# Designing a minibinder against the strands of a DUF35 protein

A site built mostly of β-strands poses a double chemical problem: a binder has to satisfy backbone hydrogen-bonding groups while fitting a mixture of aromatic, aliphatic and charged side chains. Here the site belongs to a DUF35 domain-containing protein from Sphingobium chlorophenolicum, and the binder has 79 residues.

Target sequence: MSELVSPFSNPENAEWAVAATRGELLIKHCRSCGENHYYPRAFCPFCQSADTEFLATSGEGEIYSFAITRVLNPVIVHAYVTLQEGPTIMTKIVGVDPDRIAIGQQVRLGFEPSKMGFPMPVFTPVETAQA

Starting binder: MKIEILSKTEDYVKLKISEGGLSIEAKAKKNEDGNIIILYPHKFYDEDGEEEIIEIEFNIKNFRDLRIVIEMLPYILFN

The predicted pose of the binder on its target:
Amino acid sequence: MSELVSPFSNPENAEWAVAATRGELLIKHCRSCGENHYYPRAFCPFCQSADTEFLATSGEGEIYSFAITRVLNPVIVHAYVTLQEGPTIMTKIVGVDPDRIAIGQQVRLGFEPSKMGFPMPVFTPVETAQA
Amino acid sequence: MKIEILSKTEDYVKLKISEGGLSIEAKAKKNEDGNIIILYPHKFYDEDGEEEIIEIEFNIKNFRDLRIVIEMLPYILFN
């Protein structure tokens, strides 16, 4: 019996999981076409090459769209965030009043533990003037 | 994906969004920034068998992104 999420469920997920424990969010870079993709895959979804490698993101991104789910407590915000490196990923926005969230807002990577204790990537708005 | 306008009021448009045998009904309105707000009333039954309704508010850039509502719902409903 284990309280940890197994990093060995498949090879692609293992490296991603280890990096998350270091506070890094990995994406995949295709050496053949130069495109990036988020979910670890054996082949590049753009050109079908197997010549891909993990790349640590800068942790910077922009809100593309979001959904607010209001229950008694707490309010949950799911979002698509477009990373500086290109991919748009599904994540959560935390640490902010949901009524102050806007499409186009700059956000930065953080991590919150899952119920099992594994650090999961989340994003928090960067304090800036409204664009 | 198929989109039908069911009704219009001064405040919102009621839509039916259909894909692959699934359909949902939602209200759509434009905010001051020009973005689209989609209000989806999700119904479920609590432990006592009573119907509960929660409203999920989606914010998307424009109507071309309506598919995002269908894509996000599974993550929202099963987390």

All structures and binding effects here are computed predictions, with none measured. Each candidate makes substitutions in the binder and is compared with the baseline, the best design so far.

## The helix and the chain's tip

Binder Ile68, in the helix, rests against target Tyr64, Ser65 and Tyr80. How does methionine in its place affect predicted binding?

Prediction: Binding strength is essentially unaffected. Methionine keeps both tyrosines but loses Ser65. Nearby, binder Tyr75 gains target His78 and binder Met72 loses target Ala79. Either hydrophobic side chain seems to suit this aromatic patch.

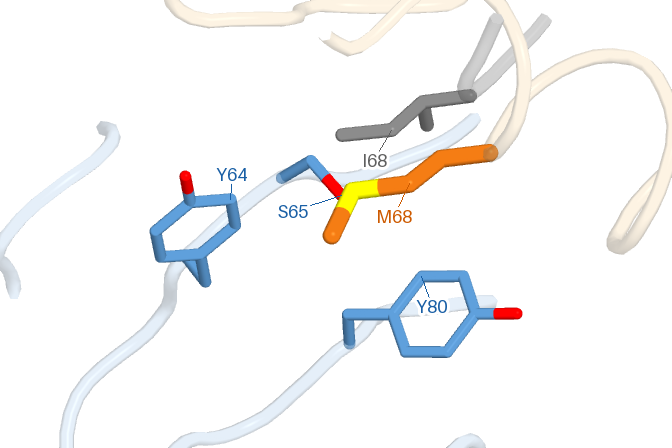
Methionine in place of Ile68 near target Tyr64, Ser65 and Tyr80, with the old side chain gray, the new orange and target residues blue. Each close-up shows one of several predicted models, with close polar atoms joined by dashes; a bond that most other predictions lack is treated as absent in the text.

The binder's terminal Asn79 grazes target His78. Can I order glutamate there without expecting to lose binding?

Prediction: Yes, binding should hold steady. Glutamate adds a hydrogen bond to His78 and a salt bridge with target Lys92, but at a chain end these may be worth little more than contact with water.

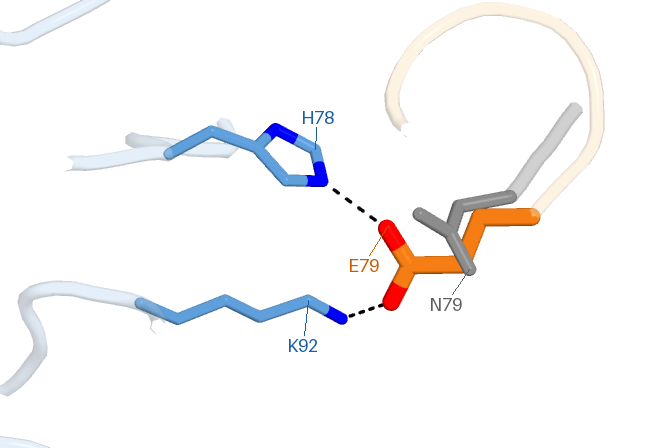
Glutamate in place of Asn79, with target His78 and Lys92.

From the helix, binder Met72 reaches target Phe66, Ala67, His78, Ala79, Tyr80 and Met90. Does leucine in its place gain or lose predicted affinity?

Prediction: It loses affinity. Leucine retains only Tyr80 and Met90. Although hydrophobic, its shorter, branched side chain probably cannot fill the pocket as methionine does.

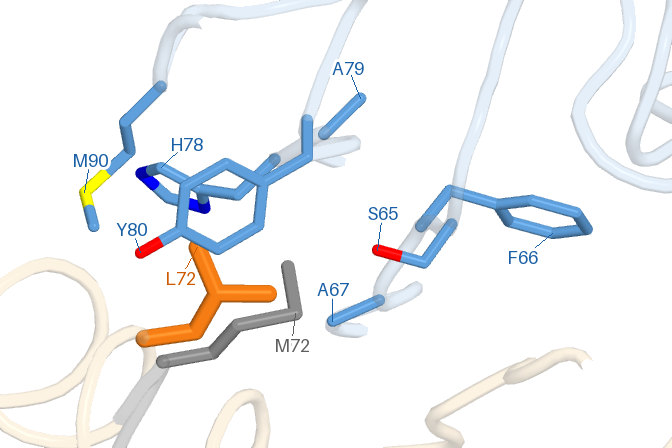
Leucine in place of Met72, with target residues including Phe66, Tyr80 and Met90.

## The fifth strand and its surroundings

Binder Glu55, on the fifth strand, brushes target Ile68 and Arg70. Is aspartate in its place likely to strengthen binding?

Prediction: No, it is probably neutral. Aspartate keeps the charge and only skims Ile68. The longer side chain apparently contributes little.

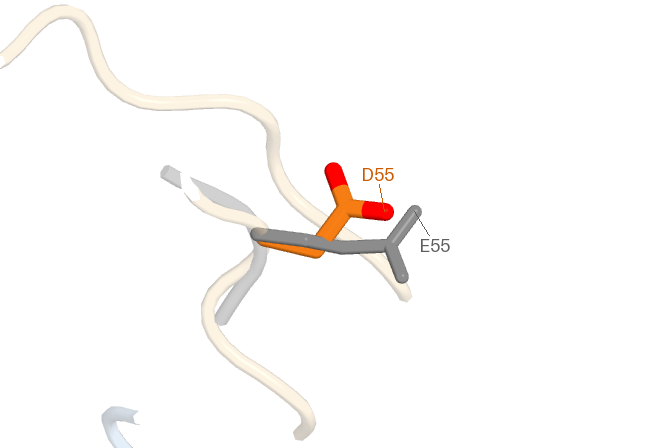
Aspartate in place of Glu55, with no target residue close enough to draw.

Binder Ile54, on that strand, leans on target Val71, while binder Glu71, in the helix, hydrogen-bonds to target Tyr80. What do methionine in place of Ile54 and lysine in place of Glu71 together do to predicted affinity?

Prediction: They leave it about the same. Methionine keeps Val71, which binder Phe44 now also meets. Lysine loses the hydrogen bond and merely brushes target Tyr80 and Met90. That bond seems dispensable, though the substitutions could offset each other.

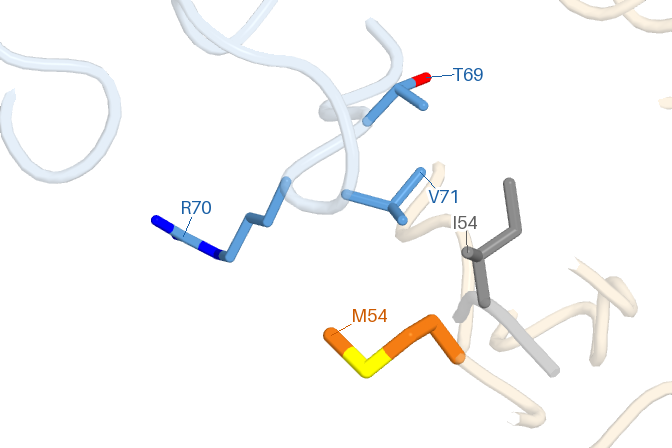
Methionine in place of Ile54, with target Thr69, Arg70 and Val71.

Binder Ile3 and His42, on the first and fourth strands, have no lasting target contact. How do valine in place of Ile3 and glutamine in place of His42 affect predicted binding?

Prediction: Binding strength barely changes, presumably because both new residues also stay clear of the target.

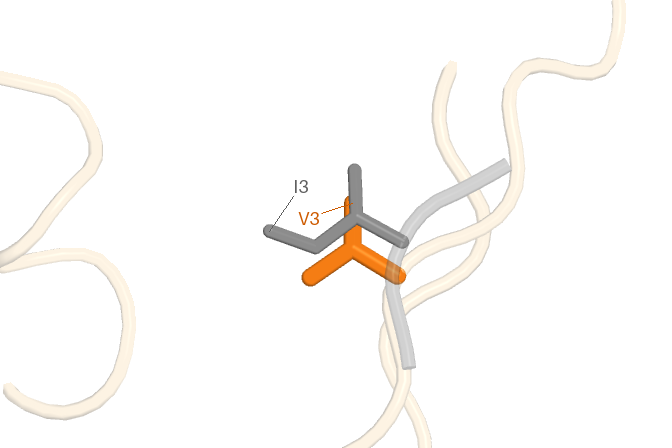
Valine in place of Ile3, with no target residue close enough to draw.

Can I order serine in place of binder Asn79, which grazes target His78, without expecting to lose binding?

Prediction: Yes, binding should hold steady. Serine makes similarly faint contact, so little seems to be given up.

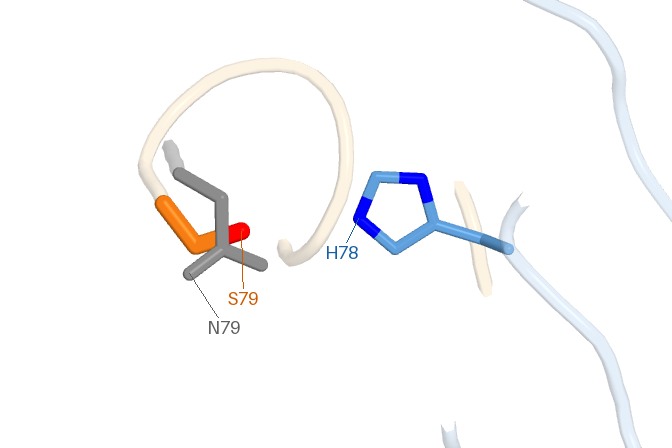
Serine in place of Asn79, with target His78.

Binder Asn59, on the fifth strand, lies against target Phe66 and shares a backbone hydrogen bond with it. Does proline in its place gain or lose predicted affinity?

Prediction: It loses a great deal, and the binder can no longer be placed reliably. Proline lacks a backbone NH and restricts the chain's shape, which probably disrupts the strand pairing.

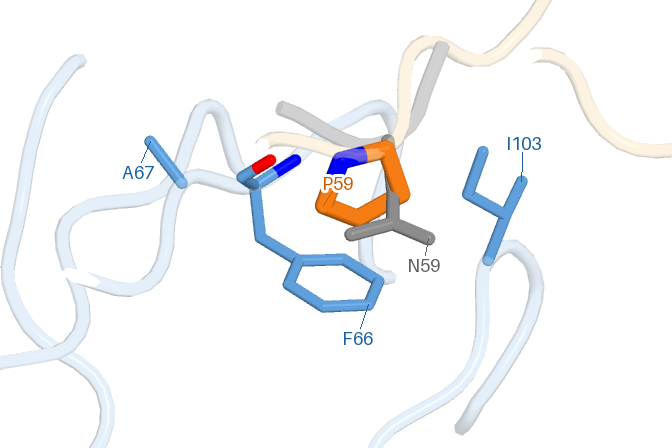
Proline in place of Asn59, overlaid on the baseline pose, with target Phe66, Ala67 and Ile103.

On the same strand, binder Ile56 lightly touches target Ala67, Ile68 and Thr69. Is phenylalanine in its place likely to strengthen binding?

Prediction: No, it probably weakens it. The ring settles against Thr69, but that contact does not explain the loss. Phenylalanine may fit this space less well than isoleucine.

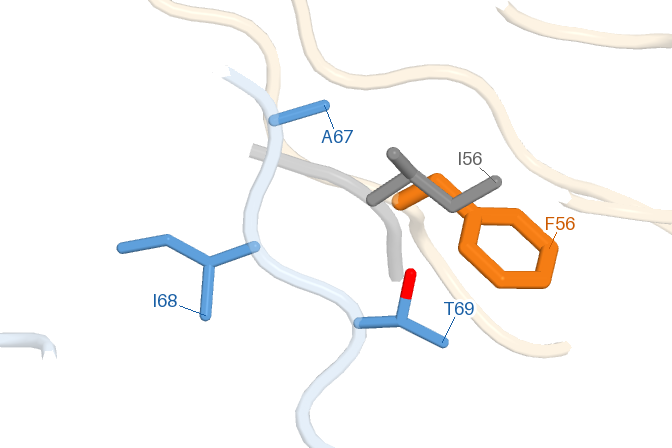
Phenylalanine in place of Ile56, with target Ala67, Ile68 and Thr69.

Its neighbor, binder Glu57, rests on target Ile68 and makes a backbone hydrogen bond to it. What does serine in its place do to predicted affinity?

Prediction: It leaves it much the same. Serine gives up the packing but keeps the backbone bond, which appears to matter more.

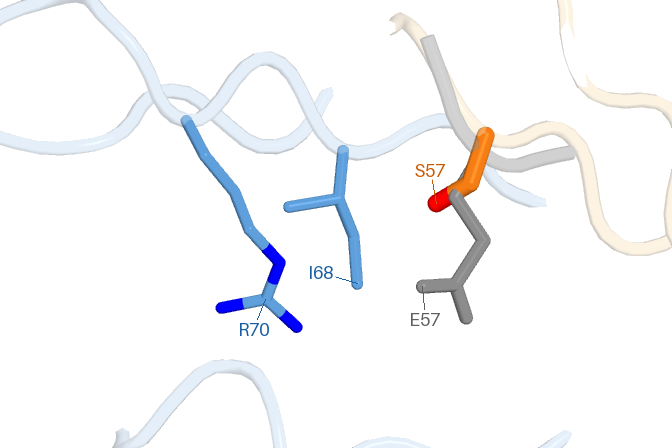
Serine in place of Glu57, with target Ile68 and Arg70.

## The helix and the paired strand

How does histidine in place of binder Asn79, with its faint touch on target His78, affect predicted binding?

Prediction: Binding strength is essentially unaffected. The new histidine makes no persistent contact, while binder Tyr75 picks up His78. As with glutamate and serine, this terminal position seems indifferent.

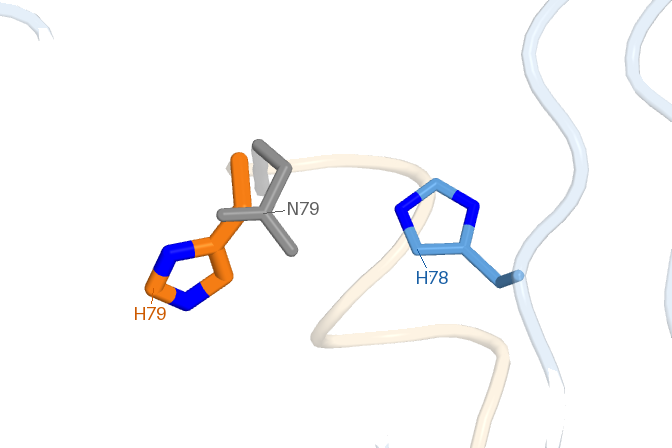
Histidine in place of Asn79, with target His78.

Binder Asn35, on the fourth strand, meets target Ile103, and binder Met72 fills the pocket around target Phe66, Tyr80 and Met90. Can I order lysine in place of Asn35 with arginine in place of Met72 without expecting to lose binding?

Prediction: No, binding likely drops sharply, and no trustworthy arrangement emerges. Burying a charge in a largely nonpolar pocket is a plausible cause, though the lysine may share the blame.

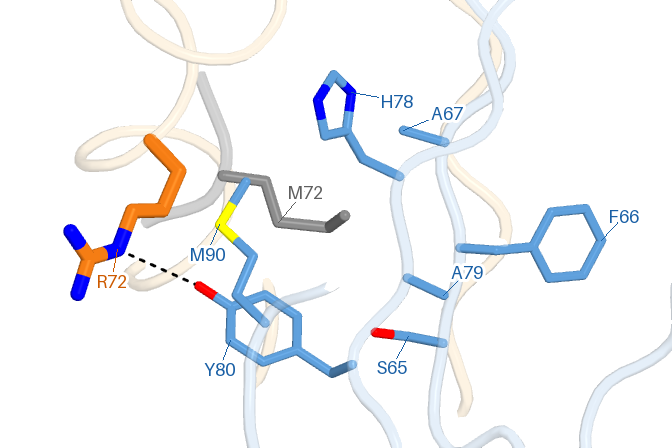
Arginine in place of Met72, with target residues including Phe66, Tyr80 and Met90.

Binder Glu57 pairs with target Ile68, and binder Met72 occupies that same pocket. With alanine in place of Glu57 and asparagine in place of Met72, is predicted affinity gained or lost?

Prediction: Much is lost, and the binder's position becomes uncertain. Since serine is tolerated at 57, suspicion falls on the short, polar asparagine, but neither substitution is tested alone.

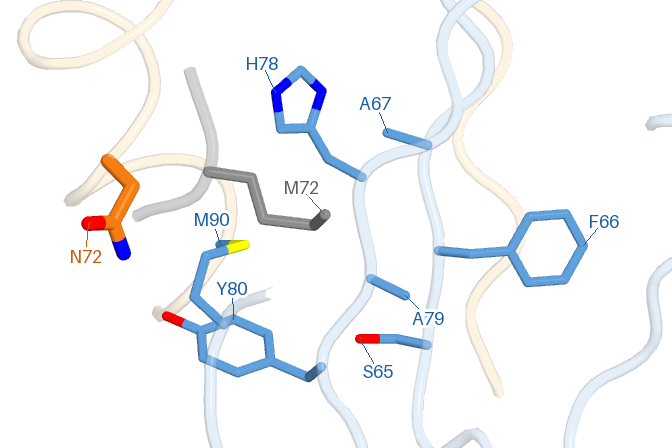
Asparagine in place of Met72, overlaid on the baseline pose, with target residues including Phe66, Tyr80 and Met90.

Is aspartate in place of binder Glu57, which rests on target Ile68 and bonds to its backbone, likely to strengthen binding?

Prediction: Yes, likely. Aspartate trades the packing for a salt bridge with target Arg70 and keeps the backbone bond. Binder Glu55 also gains a backbone hydrogen bond to Arg70. The shorter acid seems to position its charge better and let the pairing extend. This candidate becomes the baseline.

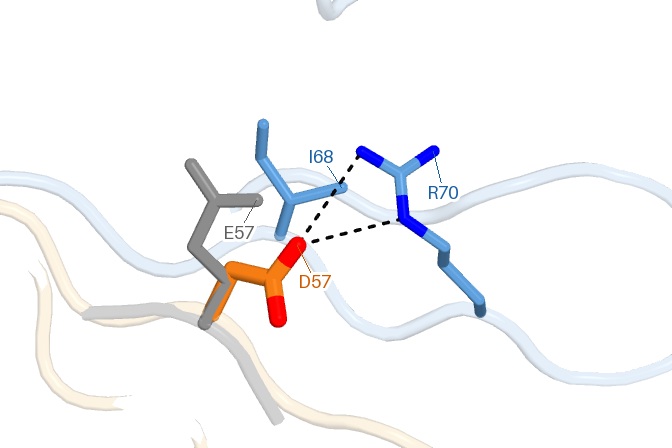
Aspartate in place of Glu57, with target Ile68 and Arg70.

In this baseline, binder Ile76, in the helix, contacts target Thr69 and His78. What does phenylalanine in its place do to predicted affinity?

Prediction: It reduces it greatly. The ring keeps those contacts and adds target Ala67, while binder Met72 loses target Ala79. The extra bulk may unseat the helix, though these small changes hardly explain so large a drop.

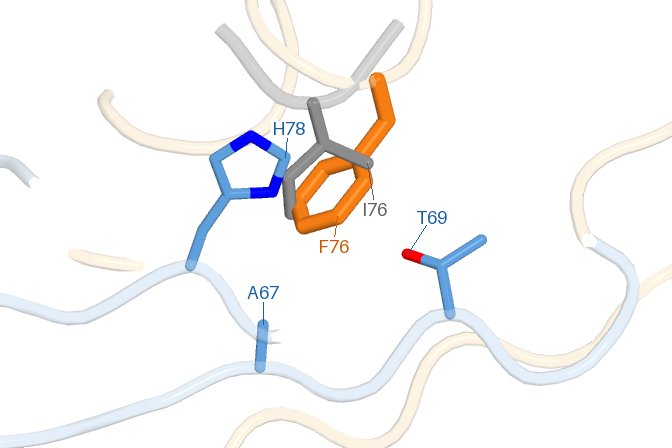
Phenylalanine in place of Ile76, with target Ala67, Thr69 and His78.

Binder Asn59 pairs with target Phe66, and binder Asp65, in a loop, lies against target Tyr64 and hydrogen-bonds to it. How do threonine in place of Asn59 and glutamate in place of Asp65 affect predicted binding?

Prediction: Binding strength increases. Both keep the earlier interactions, and threonine also reaches target Ile103, although binder Ile76 loses target Thr69. Threonine favors strands and offers a methyl group for packing, but its share cannot be separated from glutamate's. Both join Asp57 in the baseline.

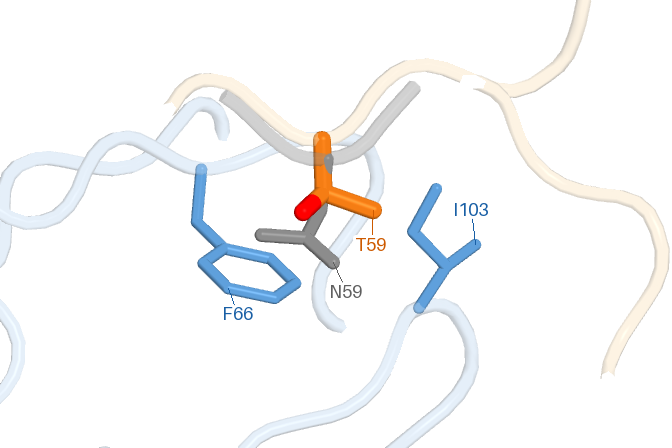
Threonine in place of Asn59, with target Phe66 and Ile103.

Can I order alanine in place of binder Ile56, which skims target Ala67, Ile68 and Thr69, without expecting to lose binding?

Prediction: No, binding likely drops. Alanine brushes target Ile68, Thr69 and Arg70. Binder Glu55 gains packing and a backbone bond with target Val71, but binder Ile54 loses Val71 and binder Ile76 loses target His78. Since larger and smaller residues both fare worse, isoleucine may brace the strand in position.

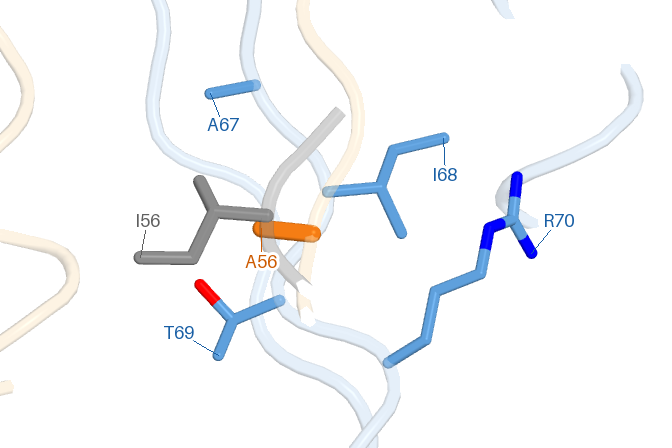
Alanine in place of Ile56, with target Ala67, Ile68, Thr69 and Arg70.

## A loop and the helix flank

Binder Glu32 sits in a loop without sustained target contact. Does lysine in its place gain or lose predicted affinity?

Prediction: Neither; affinity is roughly conserved. Lysine also makes no lasting contact, which probably explains why reversing the charge matters so little.

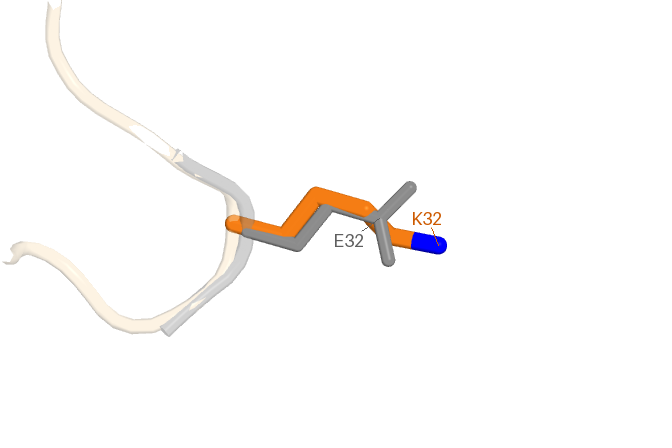
Lysine in place of Glu32, with no target residue close enough to draw.

Binder Tyr75, in the helix, lies against target Met90. Is histidine in its place likely to strengthen binding?

Prediction: No, it is probably neutral. Histidine keeps the contact, suggesting that a smaller ring suffices.

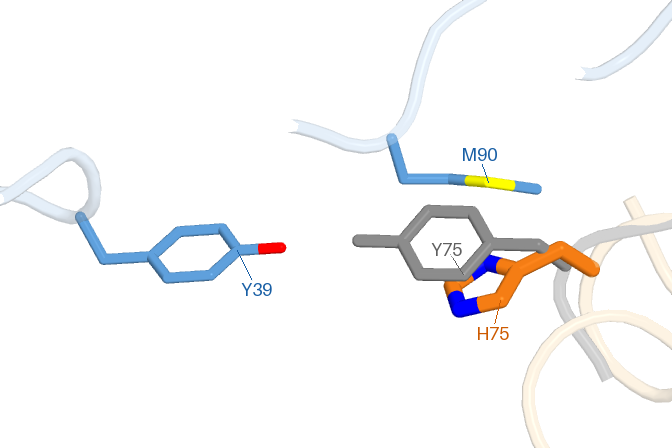
Histidine in place of Tyr75, with target Tyr39 and Met90.

## What this target wants

The best design carries Asp57, Thr59 and Glu65. It is predicted to bind better than the starting binder, with a confidently modelled interface.

Final binder: MKIEILSKTEDYVKLKISEGGLSIEAKAKKNEDGNIIILYPHKFYDEDGEEEIIEIDFTIKNFRELRIVIEMLPYILFN

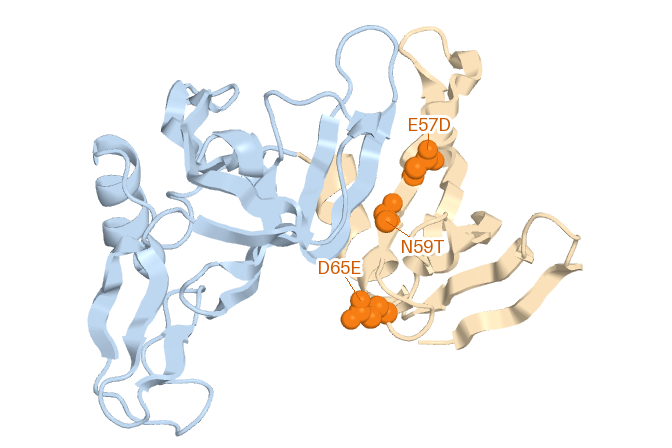
The final complex, with the target pale blue, the binder pale orange and the substituted side chains as orange spheres.

The predictions favor a binder strand whose backbone at 55, 57 and 59 pairs with target Arg70, Ile68 and Phe66, respectively. They favor a short acid at binder position 57 for Arg70, isoleucine at 56, and threonine at 59 together with glutamate at 65, which meets target Tyr64.

On the binder's helix, they favor long, flexible methionine at 72 in the pocket around target Phe66, Tyr80 and Met90, and isoleucine at 76 beside target His78. Binder position 68 accepts isoleucine or methionine, 75 accepts tyrosine or histidine, and 79 is permissive.

They argue against proline at binder position 59, phenylalanine at 56 or 76, alanine at 56 and leucine at 72. Charged or polar residues at 72 also look unfavorable, though they appear only alongside other substitutions.